Design review of a minibinder against a Planctomycetota DEAD/DEAH box protein

Target sequence: MPEDPQGLLFGAPKSKSRTLVFDLETQNSFDDVGGRNKMAELKMSVGVTYALETNEFAVYREEEVNALVENLRAASRVIGFNQKHFDYAVLGRYTKLDWSTVKSFDILEDLTRILGHRVKLDSVAAATLGTKKSGHGLQAIEWFRKGDWDTLIKYCKDDVKITSDVWLHGVEKKFVMIETWKEPKKVPVDWK

Starting binder sequence: MTIDEEDELYKILKKQFEELKKIYDKQVKKTGNVSPKLVKILDQYYIVLLIYPIYYDDNGNVVEPEDFKKVRKLAKKLVKNFPKIYKILKIEN

Backbone model:
């Protein structure tokens, strides 16, 4: 029996914040569905979150998408690369969640604001971290179709980890680097 | 423009960029002093080429940028002006 209802809120340890880095892959492409105006016809193959505070991955297949959405909803913040435009739209097939209620930071959105043009994650990762992505989304569709879950999941985990490392670098150093046609360019950021 | 027409424009821009980049590389190797006009033009090509792949992200999905009309206008201008600019820069090199 609670002795002090305000004591359950007052003096209790705060829940630790849960910052999730998120990415998903699709089963199909815009070419498969007949154009870019067919976003609603894209289907998730795998979604991956990485919790910054615990260093834990969570992997969700399409049939587990409701658990993924709940994890994202409950997060203190969701970090991603283009997730506001793409990944949340793909998840709209599975949920009516209003994504404006989810505190989000989109690295591509912020870099585009600063630069006046878009960049690729692999450009940022290569210049900032010295790492390269191991593939691209059309390969992920092929792995899904072949049932090569191990390769698909590893690819998505790698992308999430790269996104996490770019985020943490920007938070610590207050800049990231991007590749250009000549020398890498330093991009000041105010990520917290 | 159709997706096929955008793809053709991208291919032309990429080829033109590679030709201008060859001139830049020669200037760097020869003297280390590069034409500021060439650098500015290469910067413009690079920005346009980044946005055209943004039609297809690394996952193969189509993405529409906010300033697409301005970028398409710049892309068409670069393609149209390339023969004159290339000829001038080739003579200097």
């Amino acid at each position: 029996m609670p002795e002090d209802p305000q004591g359950l809120l007052f003096g209790a340890p705060k829940s630790k914040s849960r910052t999730l880095v998120f990415d998903l892959e699709t089963q199909n492409s815009f070419d498969d569905v007949g154009g870019r105006n067919k976003m609603a016809e894209l289907k998730m193959s795998v979604g991956v979150t990485y919790a910054l505070e615990t260093n834990e991955f969570a992997v969700y297949r399409e049939e587990e998408v409701n658990a993924l959405v709940e994890n994202l909803r409950a997060a203190s913040r969701v970090i991603g690369f283009n997730q506001k435009h793409f990944d949340y739209a793909v998840l709209g097939r599975y949920t009516k969640l209003d994504w404006s209620t989810v505190k989000s930071f989109d690295i591509l959105e912020d870099l585009t604001r600063i630069l006046g043009h878009r960049v690729k994650l692999d450009s940022v990762a290569a210049a900032t971290l010295g790492t390269k992505k191991s593939g691209h989304g059309l390969q992920a569709i092929e792995w899904f179709r072949k049932g090569d879950w191990d390769t698909l999941i590893k690819y998505c985990k790698d992308d999430v980890k790269i996104t996490s490392d770019v985020w943490l670098h920007g938070v610590e150093k207050k800049f990231v680097m991007i590749e250009t046609w000549k020398e890498p360019k330093k991009v000041p950021v105010d990520w917290k | 423009m159709t997706i096929d027409e955008e793809d053709e424009l991208y291919k032309i821009l990429k080829k033109q960029f590679e030709e201008l980049k060859k001139i830049y590389d020669k200037q760097v190797k020869k003297t280390g002093n590069v034409s500021p006009k060439l650098v500015k033009i290469l910067d413009q090509y690079y920005i346009v080429l980044l946005i055209y792949p943004i039609y297809y992200d690394d996952n193969g999905n189509v993405v529409e940028p906010e300033d697409f009309k301005k970028v398409r206008k710049l892309a068409k201008k670069l393609v149209k002006n390339f023969p004159k600019i290339y000829k001038i820069l080739k003579i200097e090199n």

The target is a DEAD/DEAH box protein from Planctomycetota, or possibly one domain of it. The 93-residue binder starts with its first two helices gathered around target Trp181, while the loop after its second helix reaches target Phe30, Arg36, Phe86, Arg118 and Gly137. All structures and binding outcomes here are computed estimates, and none has been measured. Each trial edits one binder residue in the running best, and only edits that come out ahead are kept.

1. Aspartate goes in place of Asn59, a loop residue resting on target Gly137. The variant comes out behind in the prediction. It cannot be placed reliably on the target, so the added negative charge is only a possible cause.

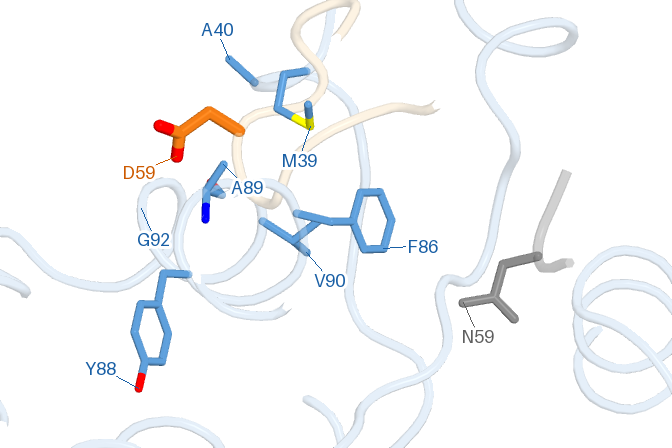
Aspartate (orange) in place of Asn59 (gray), overlaid on the earlier pose, with target residues including Met39, Phe86 and Tyr88 in blue. Each close-up shows one of several predicted models, with close polar atoms joined by dashes; some don't hold up in repeat predictions, and the text doesn't count them.

2. Tyrosine in place of Pro65 changes a third-helix position with no stable target contact. The edit is predicted to be tolerated, without gain. The binder shifts, but the new ring finds no lasting partner either.

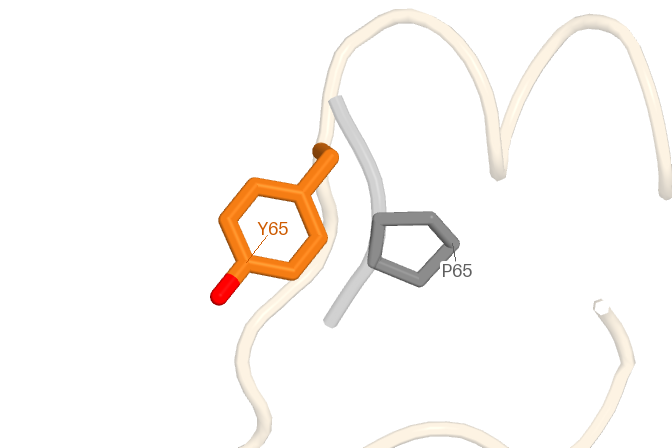
Tyrosine in place of Pro65, with the old binder overlaid on the new pose.

3. Glutamate goes in place of Gly60, a loop residue with no consistent hold on the target. The modelled interaction gets stronger, and this becomes the running best. The binder shifts, the backbones of Glu60 and Val62 hydrogen-bond to target Asn82 and Arg118 respectively, and binder Asn59 and Val62 meet target Phe86. The new carboxylate lies near target Asp23, Glu25 and Asp159, which should repel it, so the benefit probably comes from reseating the loop.

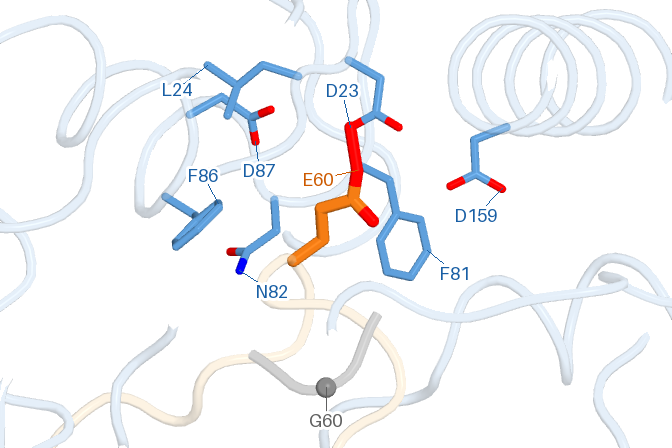
Glutamate in place of Gly60, shown in the new pose with target Asp23, Asn82, Phe86 and Asp159.

4. Asparagine in place of Phe17 alters a first-helix residue lying against target Trp181. The variant scores below the running best. Asn17 keeps no regular contact, probably because a small polar amide cannot cover the indole as a phenyl ring does.

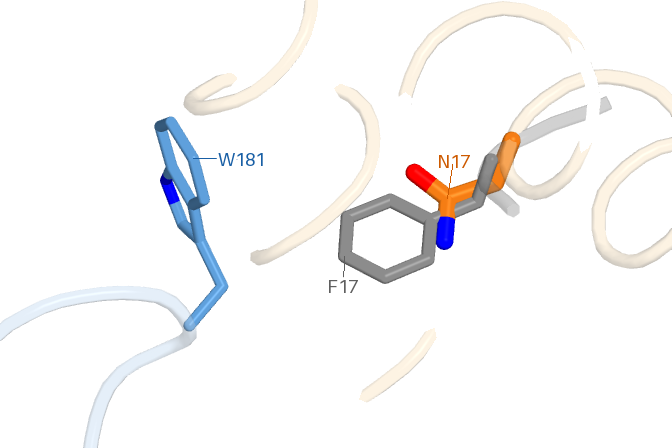
Asparagine in place of Phe17, with target Trp181.

5. Valine goes in place of Asp67, in the third helix and without a persistent target contact. The edit is predicted to be severely damaging. No reliable binding arrangement emerges, and the contacts do not explain why, though a branched hydrophobic residue may disturb this end of the helix.

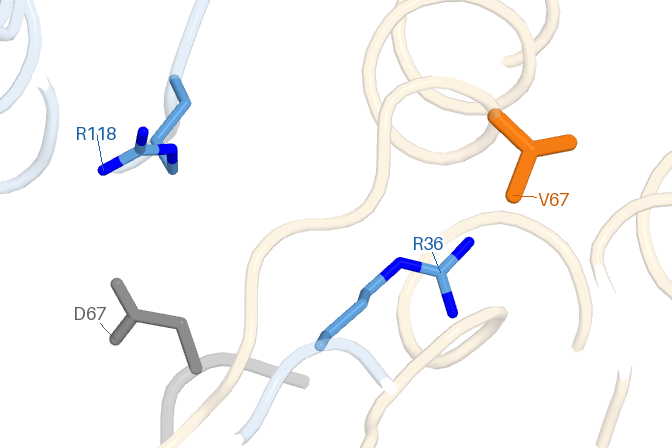
Valine in place of Asp67, overlaid on the earlier pose with target Arg36 and Arg118.

6. Valine in place of Asn61 changes a loop residue that grazes target Phe81, Asn82, Leu108 and Arg118 through Leu121. The prediction is about level with the running best. Val61 brushes target Arg36, Asn82 and Arg118. Binder Asp58 gains a backbone hydrogen bond to target Arg36 while binder Asn59 leaves target Phe86, changes that may offset each other.

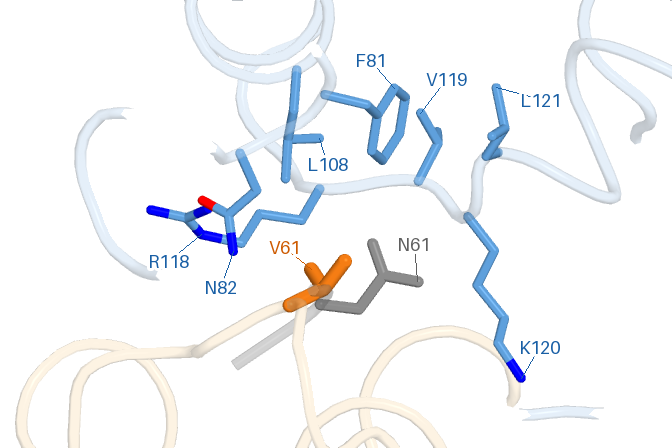
Valine in place of Asn61, with target Phe81, Asn82, Arg118 and Val119.

7. Leucine goes in place of Val62, which nestles against target Phe30 and Phe86 and hydrogen-bonds through its backbone to target Arg118. The modelled interaction is essentially unchanged. Leu62 keeps that bond and the Phe30 contact, trading Phe86 for target Met39 and His85. Either aliphatic side chain seems to suit this largely aromatic patch.

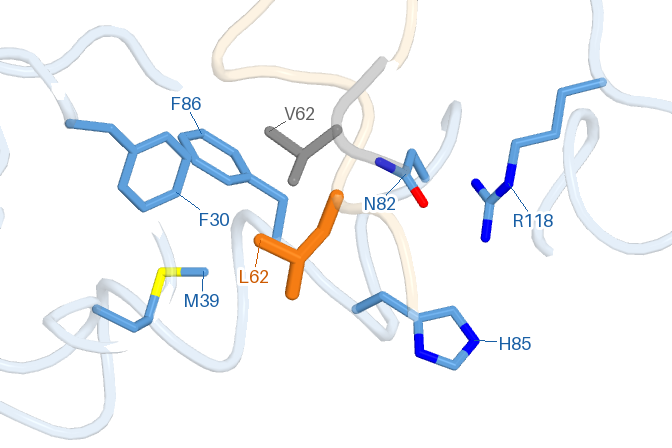
Leucine in place of Val62, with target Phe30, Met39, His85, Phe86 and Arg118.

8. Isoleucine goes in place of Tyr46, a second-helix residue that lies on target Thr180 and Trp181 and hydrogen-bonds to the backbone of target Glu179. The variant comes out far behind in the prediction. It has no dependable placement, plausibly because isoleucine lacks both the broad ring and the hydroxyl.

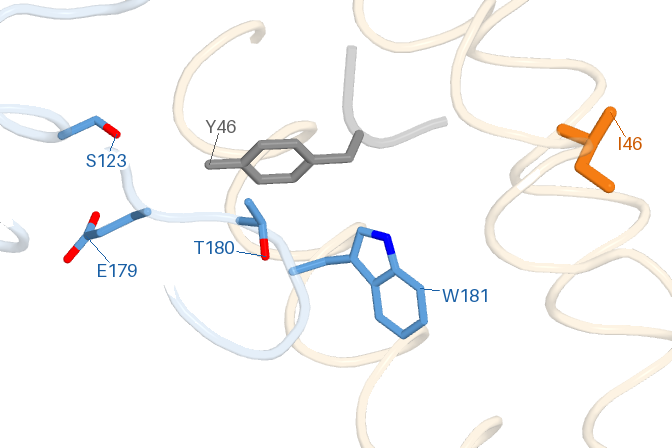
Isoleucine in place of Tyr46, overlaid on the earlier pose with target Glu179, Thr180 and Trp181.

9. Alanine in place of Glu60 removes the charge near target Asp23, Glu25 and Asp159, at a residue whose backbone bonds to target Asn82. The variant scores about the same as the running best, so Glu60 stays. Ala60 only skims target Phe81 and Asn82. This suggests that the earlier gain owes more to replacing flexible glycine than to adding a carboxylate.

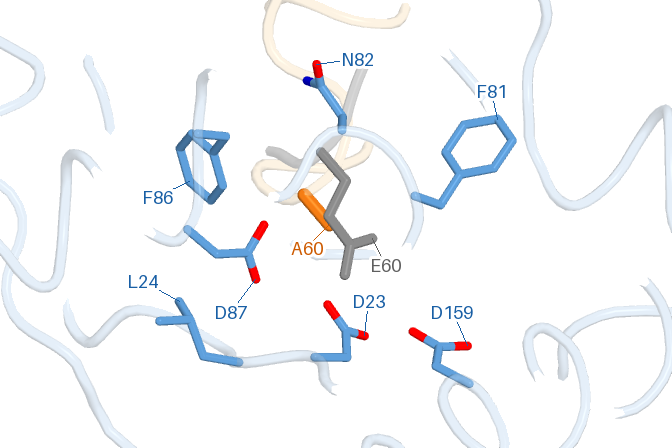
Alanine in place of Glu60, with target Asp23, Phe81, Asn82 and Asp159.

10. Arginine in place of Tyr46 exchanges the phenol that meets target Glu179, Thr180 and Trp181 for a long, positive side chain. The modelled interaction gets much weaker. The binder's position becomes uncertain, and a flat group that donates hydrogen bonds is apparently not enough here.

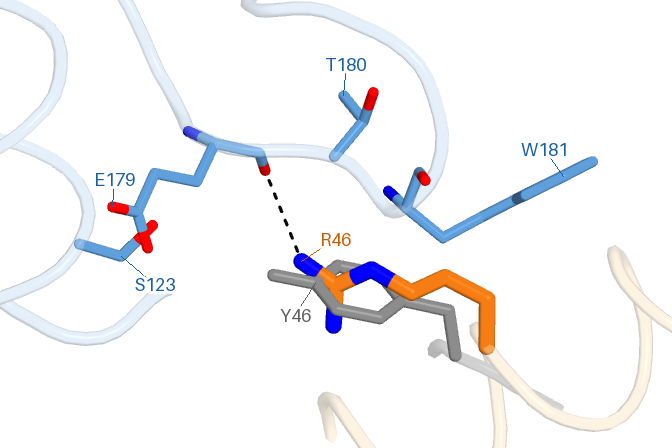
Arginine in place of Tyr46, with target Ser123, Glu179, Thr180 and Trp181.

11. Lysine in place of Tyr46 puts a flexible amine where the tyrosine contacts that same target loop. The design scores far below the running best. Again no trustworthy complex results. Since hydrophobic and charged replacements alike fall behind, losing tyrosine is the likely common cause.

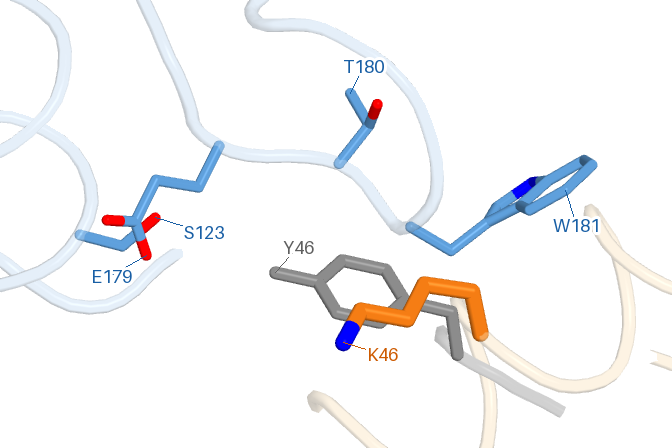
Lysine in place of Tyr46, with target Ser123, Glu179, Thr180 and Trp181.

12. Histidine goes in place of Glu64, a loop residue hydrogen-bonded to target His85. The edit is predicted to be tolerated but brings no advantage. His64 has no settled contact, while binder Ile54 now meets target Val119, so the lost bond may be minor or compensated.

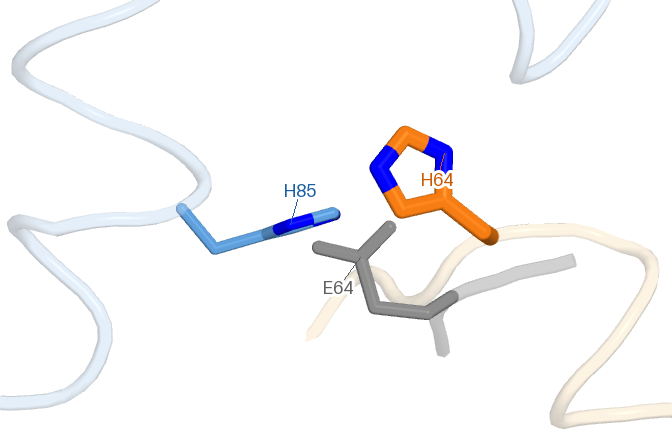
Histidine in place of Glu64, with target His85.

13. Isoleucine in place of Leu9 reshapes a first-helix side chain with no regular target contact. It comes out ahead in the prediction and joins Glu60 in the running best. Ile9 also stays off the target, but binder Asn61 now hydrogen-bonds to target Arg118 and the backbone of target Val119. Binder Glu60 takes over from Asn59 against target Phe86 and moves away from target Asp159. The effect appears indirect, perhaps through altered packing within the binder.

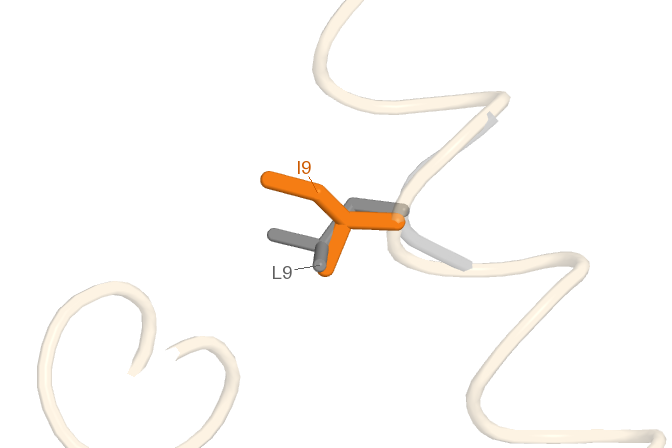
Isoleucine in place of Leu9, with the old binder overlaid on the new pose.

14. Arginine goes in place of Asn59, which by now rests on target Ser29 and Phe30 and hydrogen-bonds to the latter's backbone. The modelled interaction gets weaker. Arg59 holds no contact and the binder shifts: despite some new contacts at Tyr46 and Ile54, it loses those of Leu50 with target Lys120 and Ile51 with target Arg118, plus Tyr55's backbone bond to target Arg36. With aspartate also behind, a compact neutral amide seems to fit best.

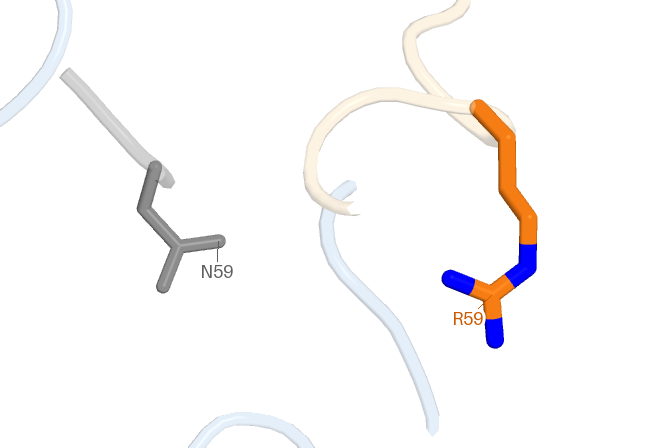
Arginine in place of Asn59, with the old binder overlaid on the new pose.

15. Glycine goes in place of Pro53, a second-helix residue without a lasting target contact. The edit is predicted to be advantageous and is carried forward. Gly53 likewise has no partner, but binder Ile54 gains a contact with target Arg118 as binder Val63 loses one. Removing the rigid proline may let the helix end settle against the target.

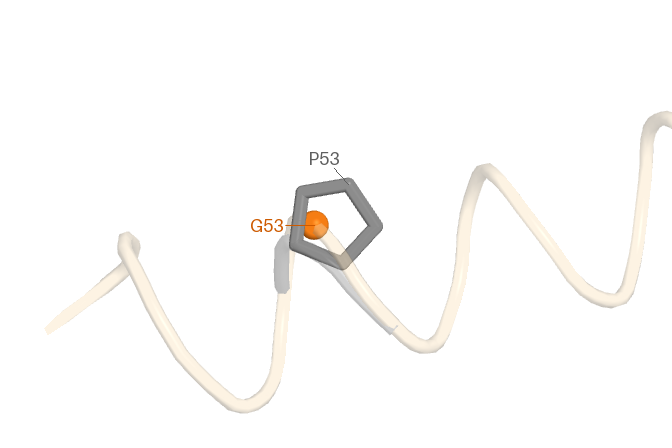
Glycine in place of Pro53, with no target residue near enough to show.

16. Glutamate in place of Ile3 adds charge to the binder's N-terminal loop, where isoleucine has no stable target contact. The prediction hardly moves. Glu3 also stays clear of the interface, which probably accounts for this.

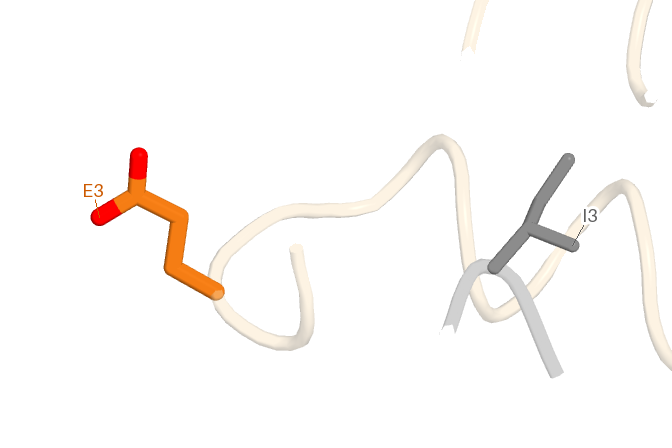
Glutamate in place of Ile3, with the old binder overlaid on the new pose.

17. Lysine goes in place of Ile91, a third-helix residue with no sustained target contact. The variant scores about level with the running best. Lys91 finds no partner either, so its charge likely matters little to the interface.

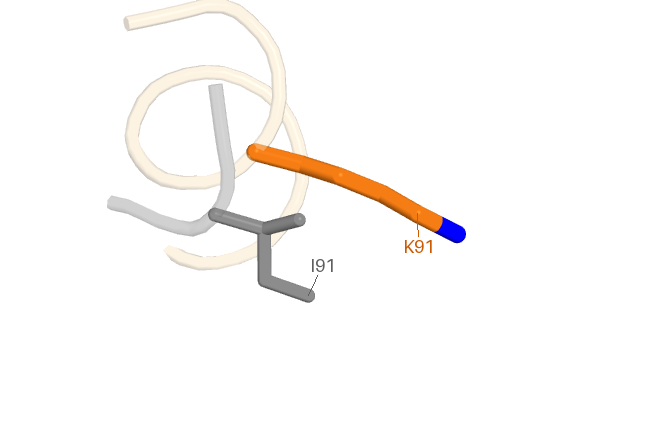
Lysine in place of Ile91, with no target residue near enough to show.

The best design overall carries isoleucine in place of Leu9, glycine in place of Pro53 and glutamate in place of Gly60. It comes out far ahead of the start in the prediction, with a confidently modelled interface.

Final binder sequence: MTIDEEDEIYKILKKQFEELKKIYDKQVKKTGNVSPKLVKILDQYYIVLLIYGIYYDDNENVVEPEDFKKVRKLAKKLVKNFPKIYKILKIEN

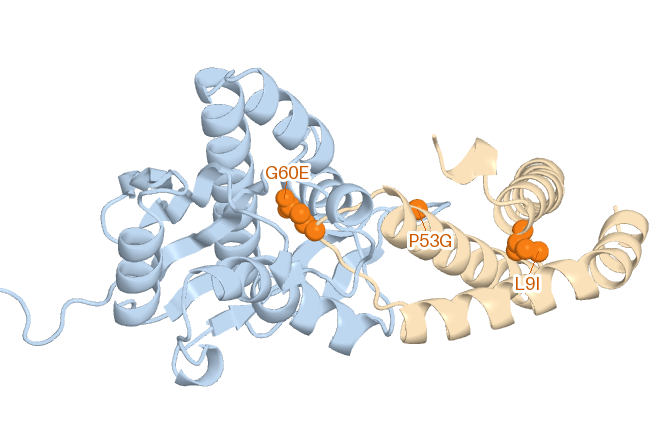
The final complex, with the target pale blue, the binder pale orange and the changed side chains as orange spheres.

The predictions favor a binder that surrounds target Trp181 with aromatic side chains at positions 17 and 46, above all Tyr46. Binder Lys21, Tyr24, Leu42 and Asp43 complete that pocket, while hydrophobic Ile47, Leu50, Ile51 and Ile54 lie along target His117, Arg118 and Lys120, though no trial tests these supporting residues.

In the binder's loop, the predictions favor asparagine at 59 beside target Phe30, glutamate or alanine over glycine at 60, and valine or leucine at 62 against the target's aromatic patch. Positions 61 and 64 form hydrogen bonds in the final model, but each tolerates the replacement tried on an earlier design. Ile9 and Gly53 appear to help indirectly. The edits to avoid, as modelled, are removing the rings at 17 or 46, putting a charge at 59, and valine in place of Asp67, a position that matters even without a stable target contact.